# Side-chain replacements in a minibinder against ribosome-binding factor A

The target is ribosome-binding factor A from Spirochaetota.

Target sequence: MKRVESLIREQVSFLIMNREIKDPRINSLLSITIVKVSNDLASAKLYVSGLEGEAKLKKSVDAMNHAAGFIQNRIGRQMKMRLTPKLHFYPDTSVRDGIMLNQKIDSLLHDKSKESES

Starting binder: MSKKEKDQKLLKKLKKIYLKDVKKAKKIVKKWKKLYGSPDNENAFESFFEVLDAVAKSFREAKNLKEIEGINKSFKLAVRNFKAVARLYKRLQQ

Predicted structure:
Amino acid sequence: MKRVESLIREQVSFLIMNREIKDPRINSLLSITIVKVSNDLASAKLYVSGLEGEAKLKKSVDAMNHAAGFIQNRIGRQMKMRLTPKLHFYPDTSVRDGIMLNQKIDSLLHDKSKESES
Amino acid sequence: MSKKEKDQKLLKKLKKIYLKDVKKAKKIVKKWKKLYGSPDNENAFESFFEVLDAVAKSFREAKNLKEIEGINKSFKLAVRNFKAVARLYKRLQQ
């Protein structure tokens, strides 16, 4: 399960980065955050984040779902899977909304070695 | 110092740190391109350099702590996904 999810993330990430999905709403500023494959391997949920803001992310996710059949076919061939999951893409806004400020900021504020090098 | 002033000071410090991280990532990707680059994956390397440039621009333009940490999480995720793609290419070369 975990290995299949990792391989799907790798393959879909490559298709995005290598510009193999021909849709202008899909570009390399998109990142796959989480892949969840169902127990029967029939479907996979892929969560997508992006640098270009929430409105553009929603349009990019729509484009990814429009291309889902093409993507499924390509990763099935490349992974040599007997059963390739159906792909469903969802926006993941938690990366931009869910800032973990307390731990990271506190660590940086207490790291005096970095302040002394300016 | 007010909270607003502390946040702006921290924002400036984080910009310097994260822009250095982008420079480090560019060096690593350049090394990987020399090792694993081919006509079959040239677009992926070019695309990722474009991502790193876009990330750097976003860091410079960040206006508050919420924005810069969100950009940094996106940057770290993009690096992780690119590393996964690079490992894929290492396997395919065999």

None of these binders has been made or assayed; all structures and binding effects are predictions.

## Design 1: What does E50->D do in the binder's second helix?

Result: Predicted binding is about the same, so the starting binder remains the parent. Aspartate is one carbon shorter than glutamate but keeps the salt bridge with target R19, in a shifted pose. Either length seems acceptable.

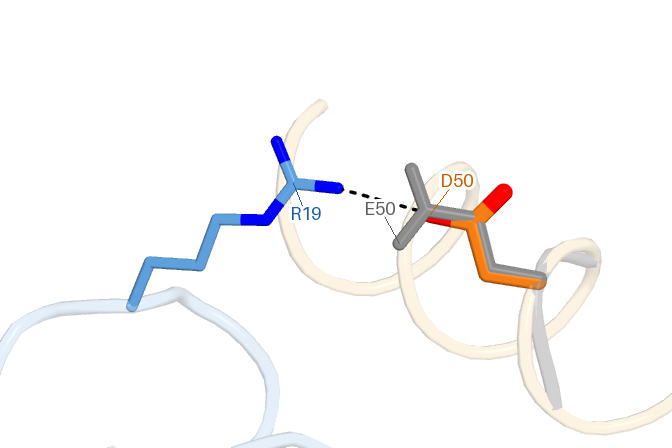
E50->D near target R19, with the old binder laid onto the new pose, the old side chain gray, the new one orange and the target blue. Throughout, dashed lines are the polar contacts of just the one model drawn; the text counts only contacts that most of the models share.

## Design 2: How does I17->A in the first helix fare?

Result: Computed binding holds level, and the parent stays. Neither side chain touches the target steadily, which may explain why trimming this position matters little. Binder L10 loses its contact with target L109 at no evident cost.

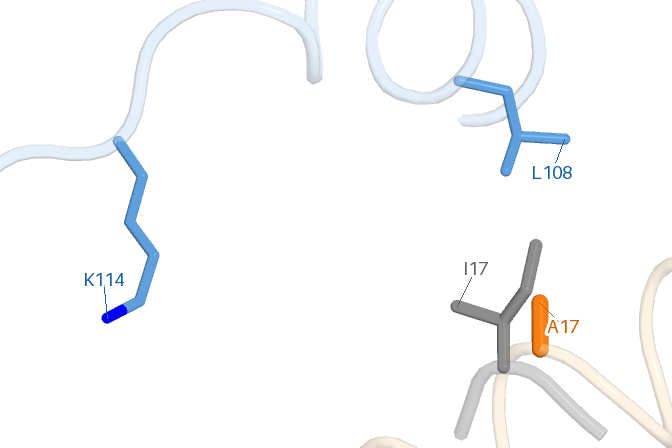
I17->A with target L108 and K114.

## Design 3: What follows from N81->H in the third helix?

Result: The modelled interaction gets weaker, and N81 is retained. Asparagine hydrogen-bonds to target R9 and the backbone of I32. Histidine instead bonds to target S13 and rests against S13 and S31, while binder L10 leaves target L109. The bulkier ring probably cannot reproduce the geometry of the small amide.

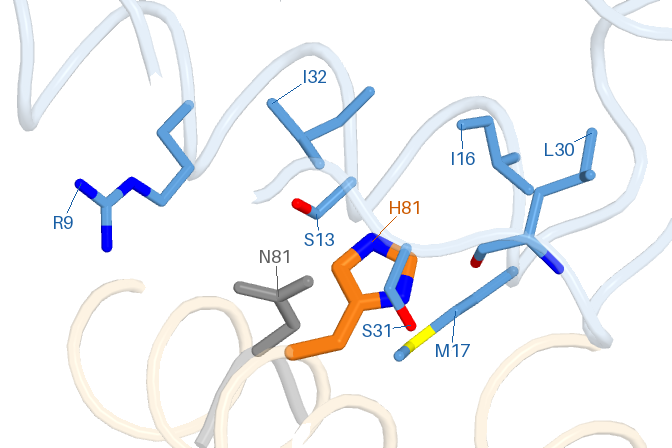
N81->H among target residues including R9, S13, S31 and I32.

## Design 4: What happens with S74->F in the third helix?

Result: Predicted binding is much stronger, and this design becomes the parent. Serine touches only L51 on the target, whereas phenylalanine reaches L29, L30, S31, S49, G50 and L51. The ring likely buries a surface that serine is too small to cover, outweighing a lost contact between binder V55 and target L51.

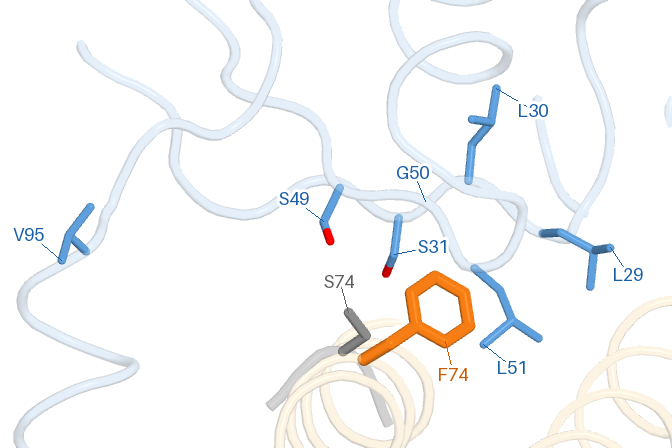
S74->F with target L29, L30, S31, S49, G50, L51 and V95.

## Design 5: How do F74->Y and R80->K act together in the third helix?

Result: There is little change in computed binding, and neither is kept. Tyrosine adds a hydrogen bond to the backbone of target L29 but loses contact with L30, S31 and S49. Lysine, like arginine, lies against the similarly charged target R9, but lacks arginine's bonds to the backbone of target I32 and T33. Gains and losses may cancel.

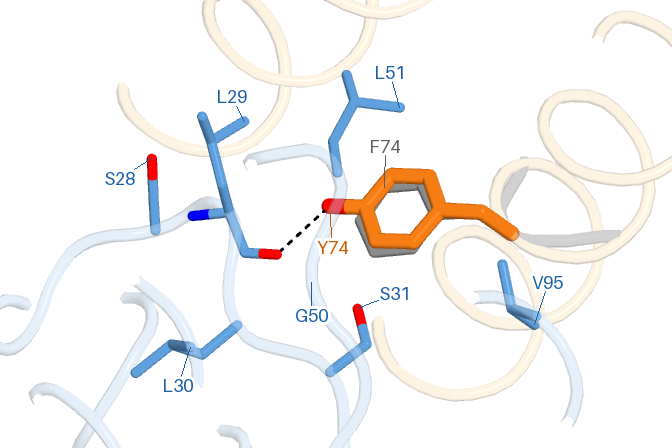
F74->Y near target L29, G50 and L51, with the old binder overlaid.

## Design 6: What is the effect of F82->I in the third helix?

Result: The modelled interaction is about as strong as before, so the parent stands. Both side chains lie against target M17, suggesting that this hydrophobic contact needs no ring. Nearby, binder F48 gains contact with that methionine and binder A44 loses it.

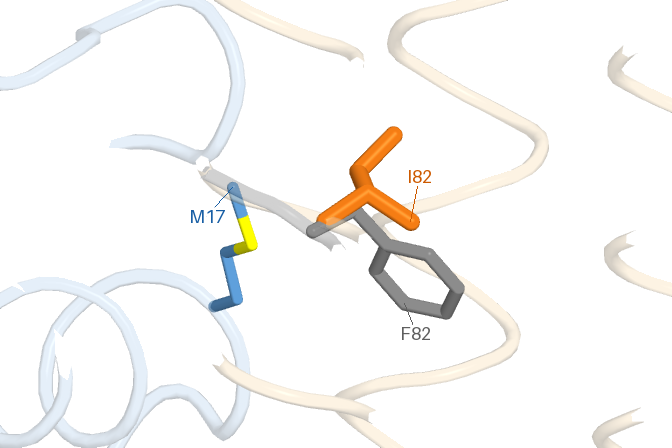
F82->I beside target M17, with the old binder overlaid.

## Design 7: What does I71->F do in the third helix?

Result: It is expected neither to help nor to hurt, and is set aside. Phenylalanine meets target L51 just as isoleucine does, so the extra bulk finds no new partner. Binder R80 loses its bond to the backbone of target I32.

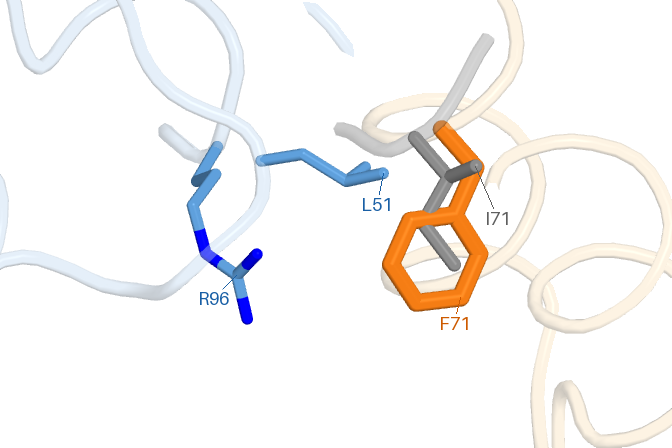
I71->F with target L51 and R96.

## Design 8: What comes of pairing F74->Y with L88->Y in the third helix?

Result: Predicted binding stays near that of the parent, which is kept. Binder Y74 again bonds to the backbone of target L29, but its packing shrinks to G50 and L51. Binder L88 touches only target E10, while tyrosine also reaches Q11 and F14 and hydrogen-bonds to Q78. Broader contact at one position may offset narrower contact at the other.

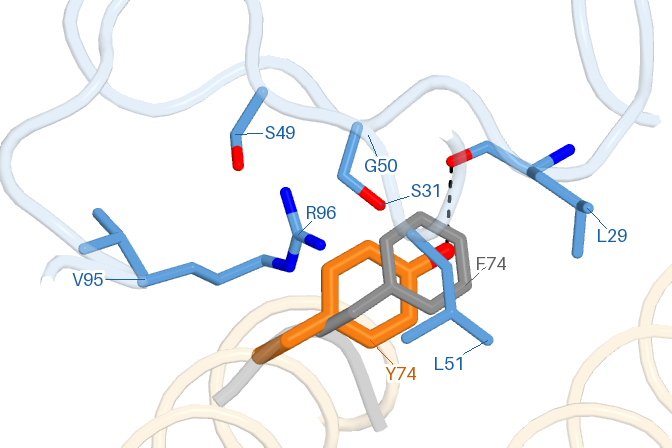
F74->Y among target residues including L29, G50 and L51.

## Design 9: How does L14->Q in the first helix compare?

Result: Computed binding is essentially unchanged, and leucine stays. Neither residue has a lasting target contact, which probably explains why a polar side chain is tolerated. Binder R80 loses contacts with target R9 and I32 without apparent penalty.

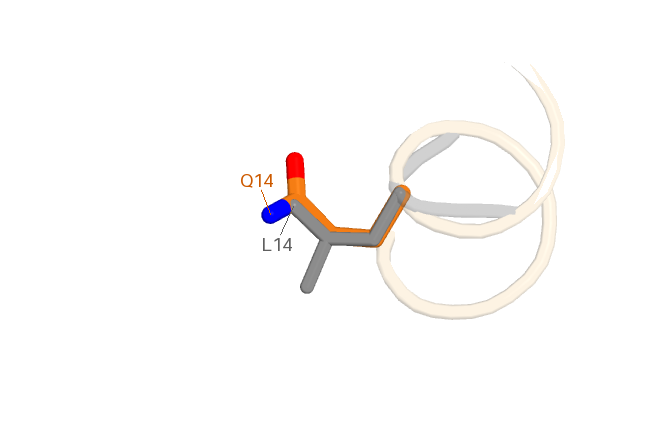
L14->Q with the old binder overlaid and no target residue near enough to draw.

## Design 10: What happens with F48->M in the second helix?

Result: Computed binding goes up, making this design the parent. Phenylalanine has no steady target contact in the previous parent, whereas methionine settles against target M17. A flexible, unbranched chain may fit here more easily than a rigid ring. The gain comes although binder N43 and R80 lose hydrogen bonds to the target backbone at N18 and I32, respectively.

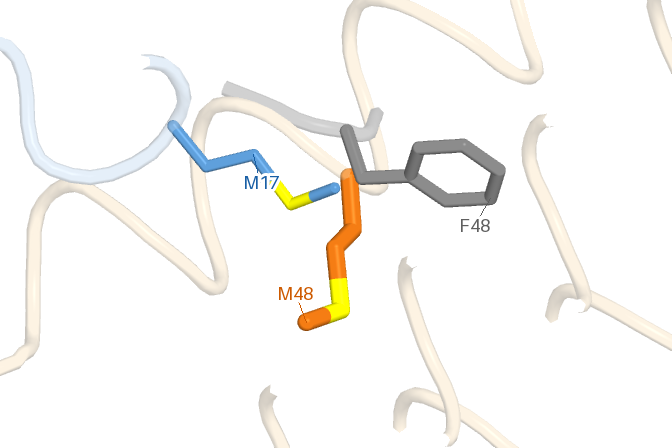
F48->M beside target M17.

## Design 11: What do A44->E in the second helix and R91->K in the third do?

Result: Predicted binding is far weaker, and both are dropped. Alanine nestles against target M17 and N18, bonding to N18 through its backbone; glutamate touches only target F14. Lysine loses arginine's salt bridge with target E10 and finds no steady partner.

The pose shifts, and binder D40 and N43 also lose their backbone bonds to target N18. A large charged group may not fit where alanine sits, but the lost salt bridge could matter too, and this design cannot separate them.

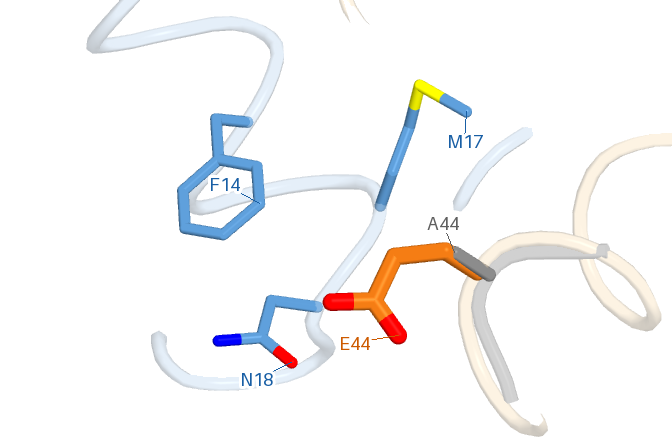
A44->E near target F14, M17 and N18, with the old binder overlaid.

## Design 12: How does E46->F in the second helix fare?

Result: The modelled interaction hardly changes, and the parent remains. Glutamate forms a salt bridge with target R19, which phenylalanine only grazes. That bridge seems dispensable, perhaps because binder E50 can pair with the same arginine.

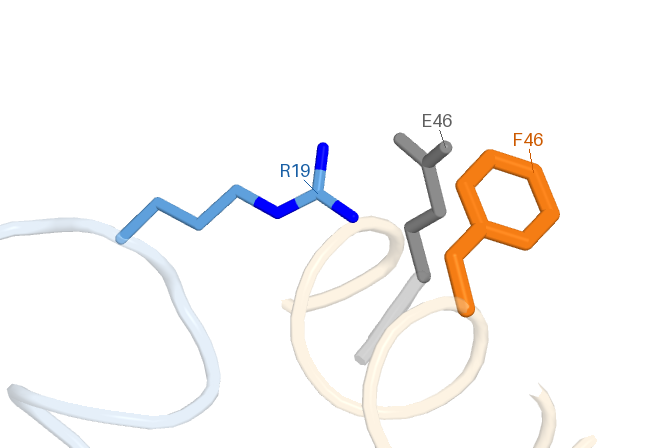
E46->F beside target R19.

## Design 13: What follows from L77->D in the third helix?

Result: Predicted binding is similar, so the replacement is not kept. Leucine covers target S31, I32 and T33, and aspartate only T33. Binder V51 also leaves target L29, but binder N81 gains contact with target S13 and a hydrogen bond to S31, which may compensate.

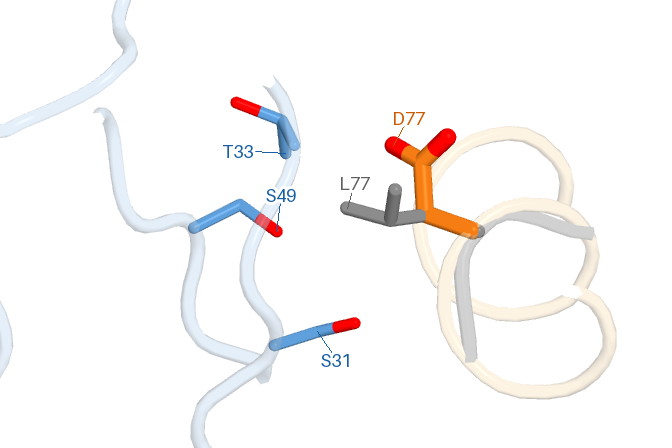
L77->D near target S31, T33 and S49, with the old binder overlaid.

## Design 14: How do L77->T and Y89->L act together in the third helix?

Result: The modelled interaction gets stronger, and both pass into the parent. Threonine, like aspartate, keeps only the contact with target T33. Binder Y89 has no steady target partner, but leucine there meets target F14, a suitable hydrophobic match.

Elsewhere, binder N41, K73 and A84 gain contacts with target F14, D97 and R9, respectively, while binder N43 loses its backbone bond to target N18. Better coverage of target F14 is a plausible explanation, though neither replacement is tried alone.

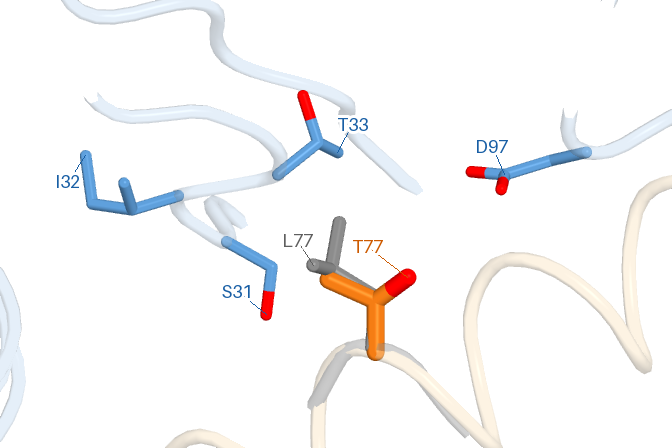
L77->T near target S31, I32, T33 and D97, with the old binder overlaid.

## Design 15: What is the effect of S58->L in the second helix?

Result: Computed binding stays level, and serine is retained. Leucine rests against target L51, which serine only brushes, but binder K73 loses contact with target D97. With binder F74 already against that target leucine, further cover may add little.

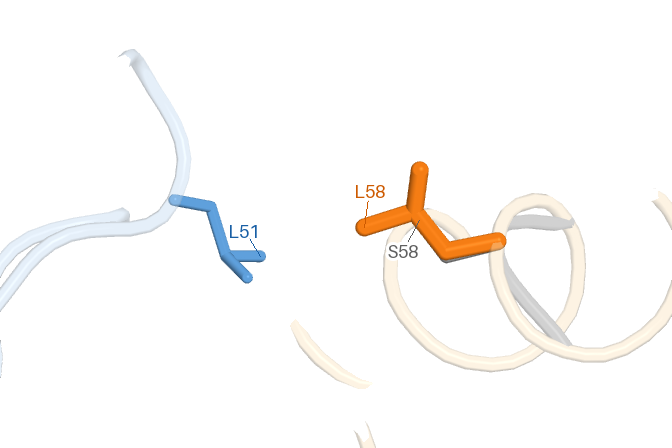
S58->L beside target L51, with the old binder overlaid.

## Design 16: What does E46->D do in the second helix?

Result: No real change in binding is predicted, and the parent stands. The shorter aspartate scarcely reaches target R19, so the salt bridge is lost. As with phenylalanine here, the bridge appears to contribute little.

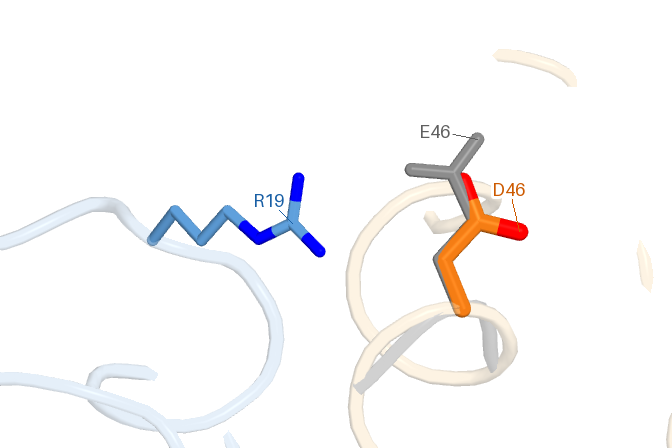
E46->D beside target R19, with the old binder overlaid.

## What does this target want from a binder?

Design 14 is the best overall, carrying F48->M, S74->F, L77->T and Y89->L. Its interface is modelled with confidence, and its predicted binding is far stronger than that of the starting binder.

Final sequence: MSKKEKDQKLLKKLKKIYLKDVKKAKKIVKKWKKLYGSPDNENAFESMFEVLDAVAKSFREAKNLKEIEGINKFFKTAVRNFKAVARLLKRLQQ

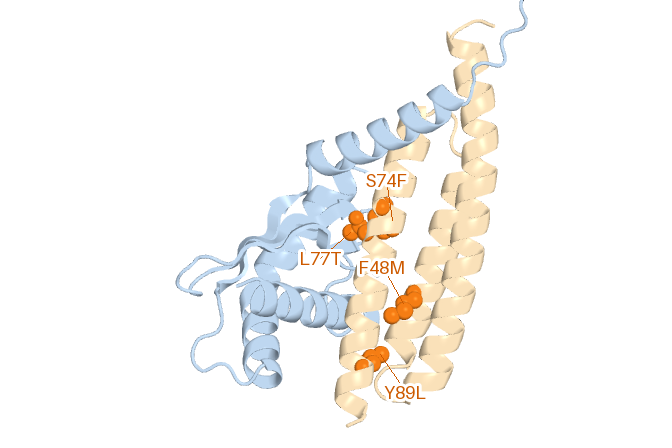
The final complex, with the target pale blue, the binder pale orange and side chains that differ from the start as orange spheres.

The predictions favor hydrophobic side chains at two target patches. An aromatic ring at binder position 74 covers the surface around target L29 and L51, and methionine at binder position 48 meets target M17. They also favor binder L89, against neighboring target F14, in combination with binder T77.

Among polar contacts, the predictions favor keeping binder N81, which bonds to target R9 and I32. They likewise favor a small alanine at binder position 44, close to target N18, together with binder R91 paired with target E10.

The replacements to avoid are N81->H and the combination of A44->E with R91->K. Binder positions 14, 17, 46, 50 and 82 tolerate the alternatives tried, and extra bulk at 58 or 71 brings no predicted benefit.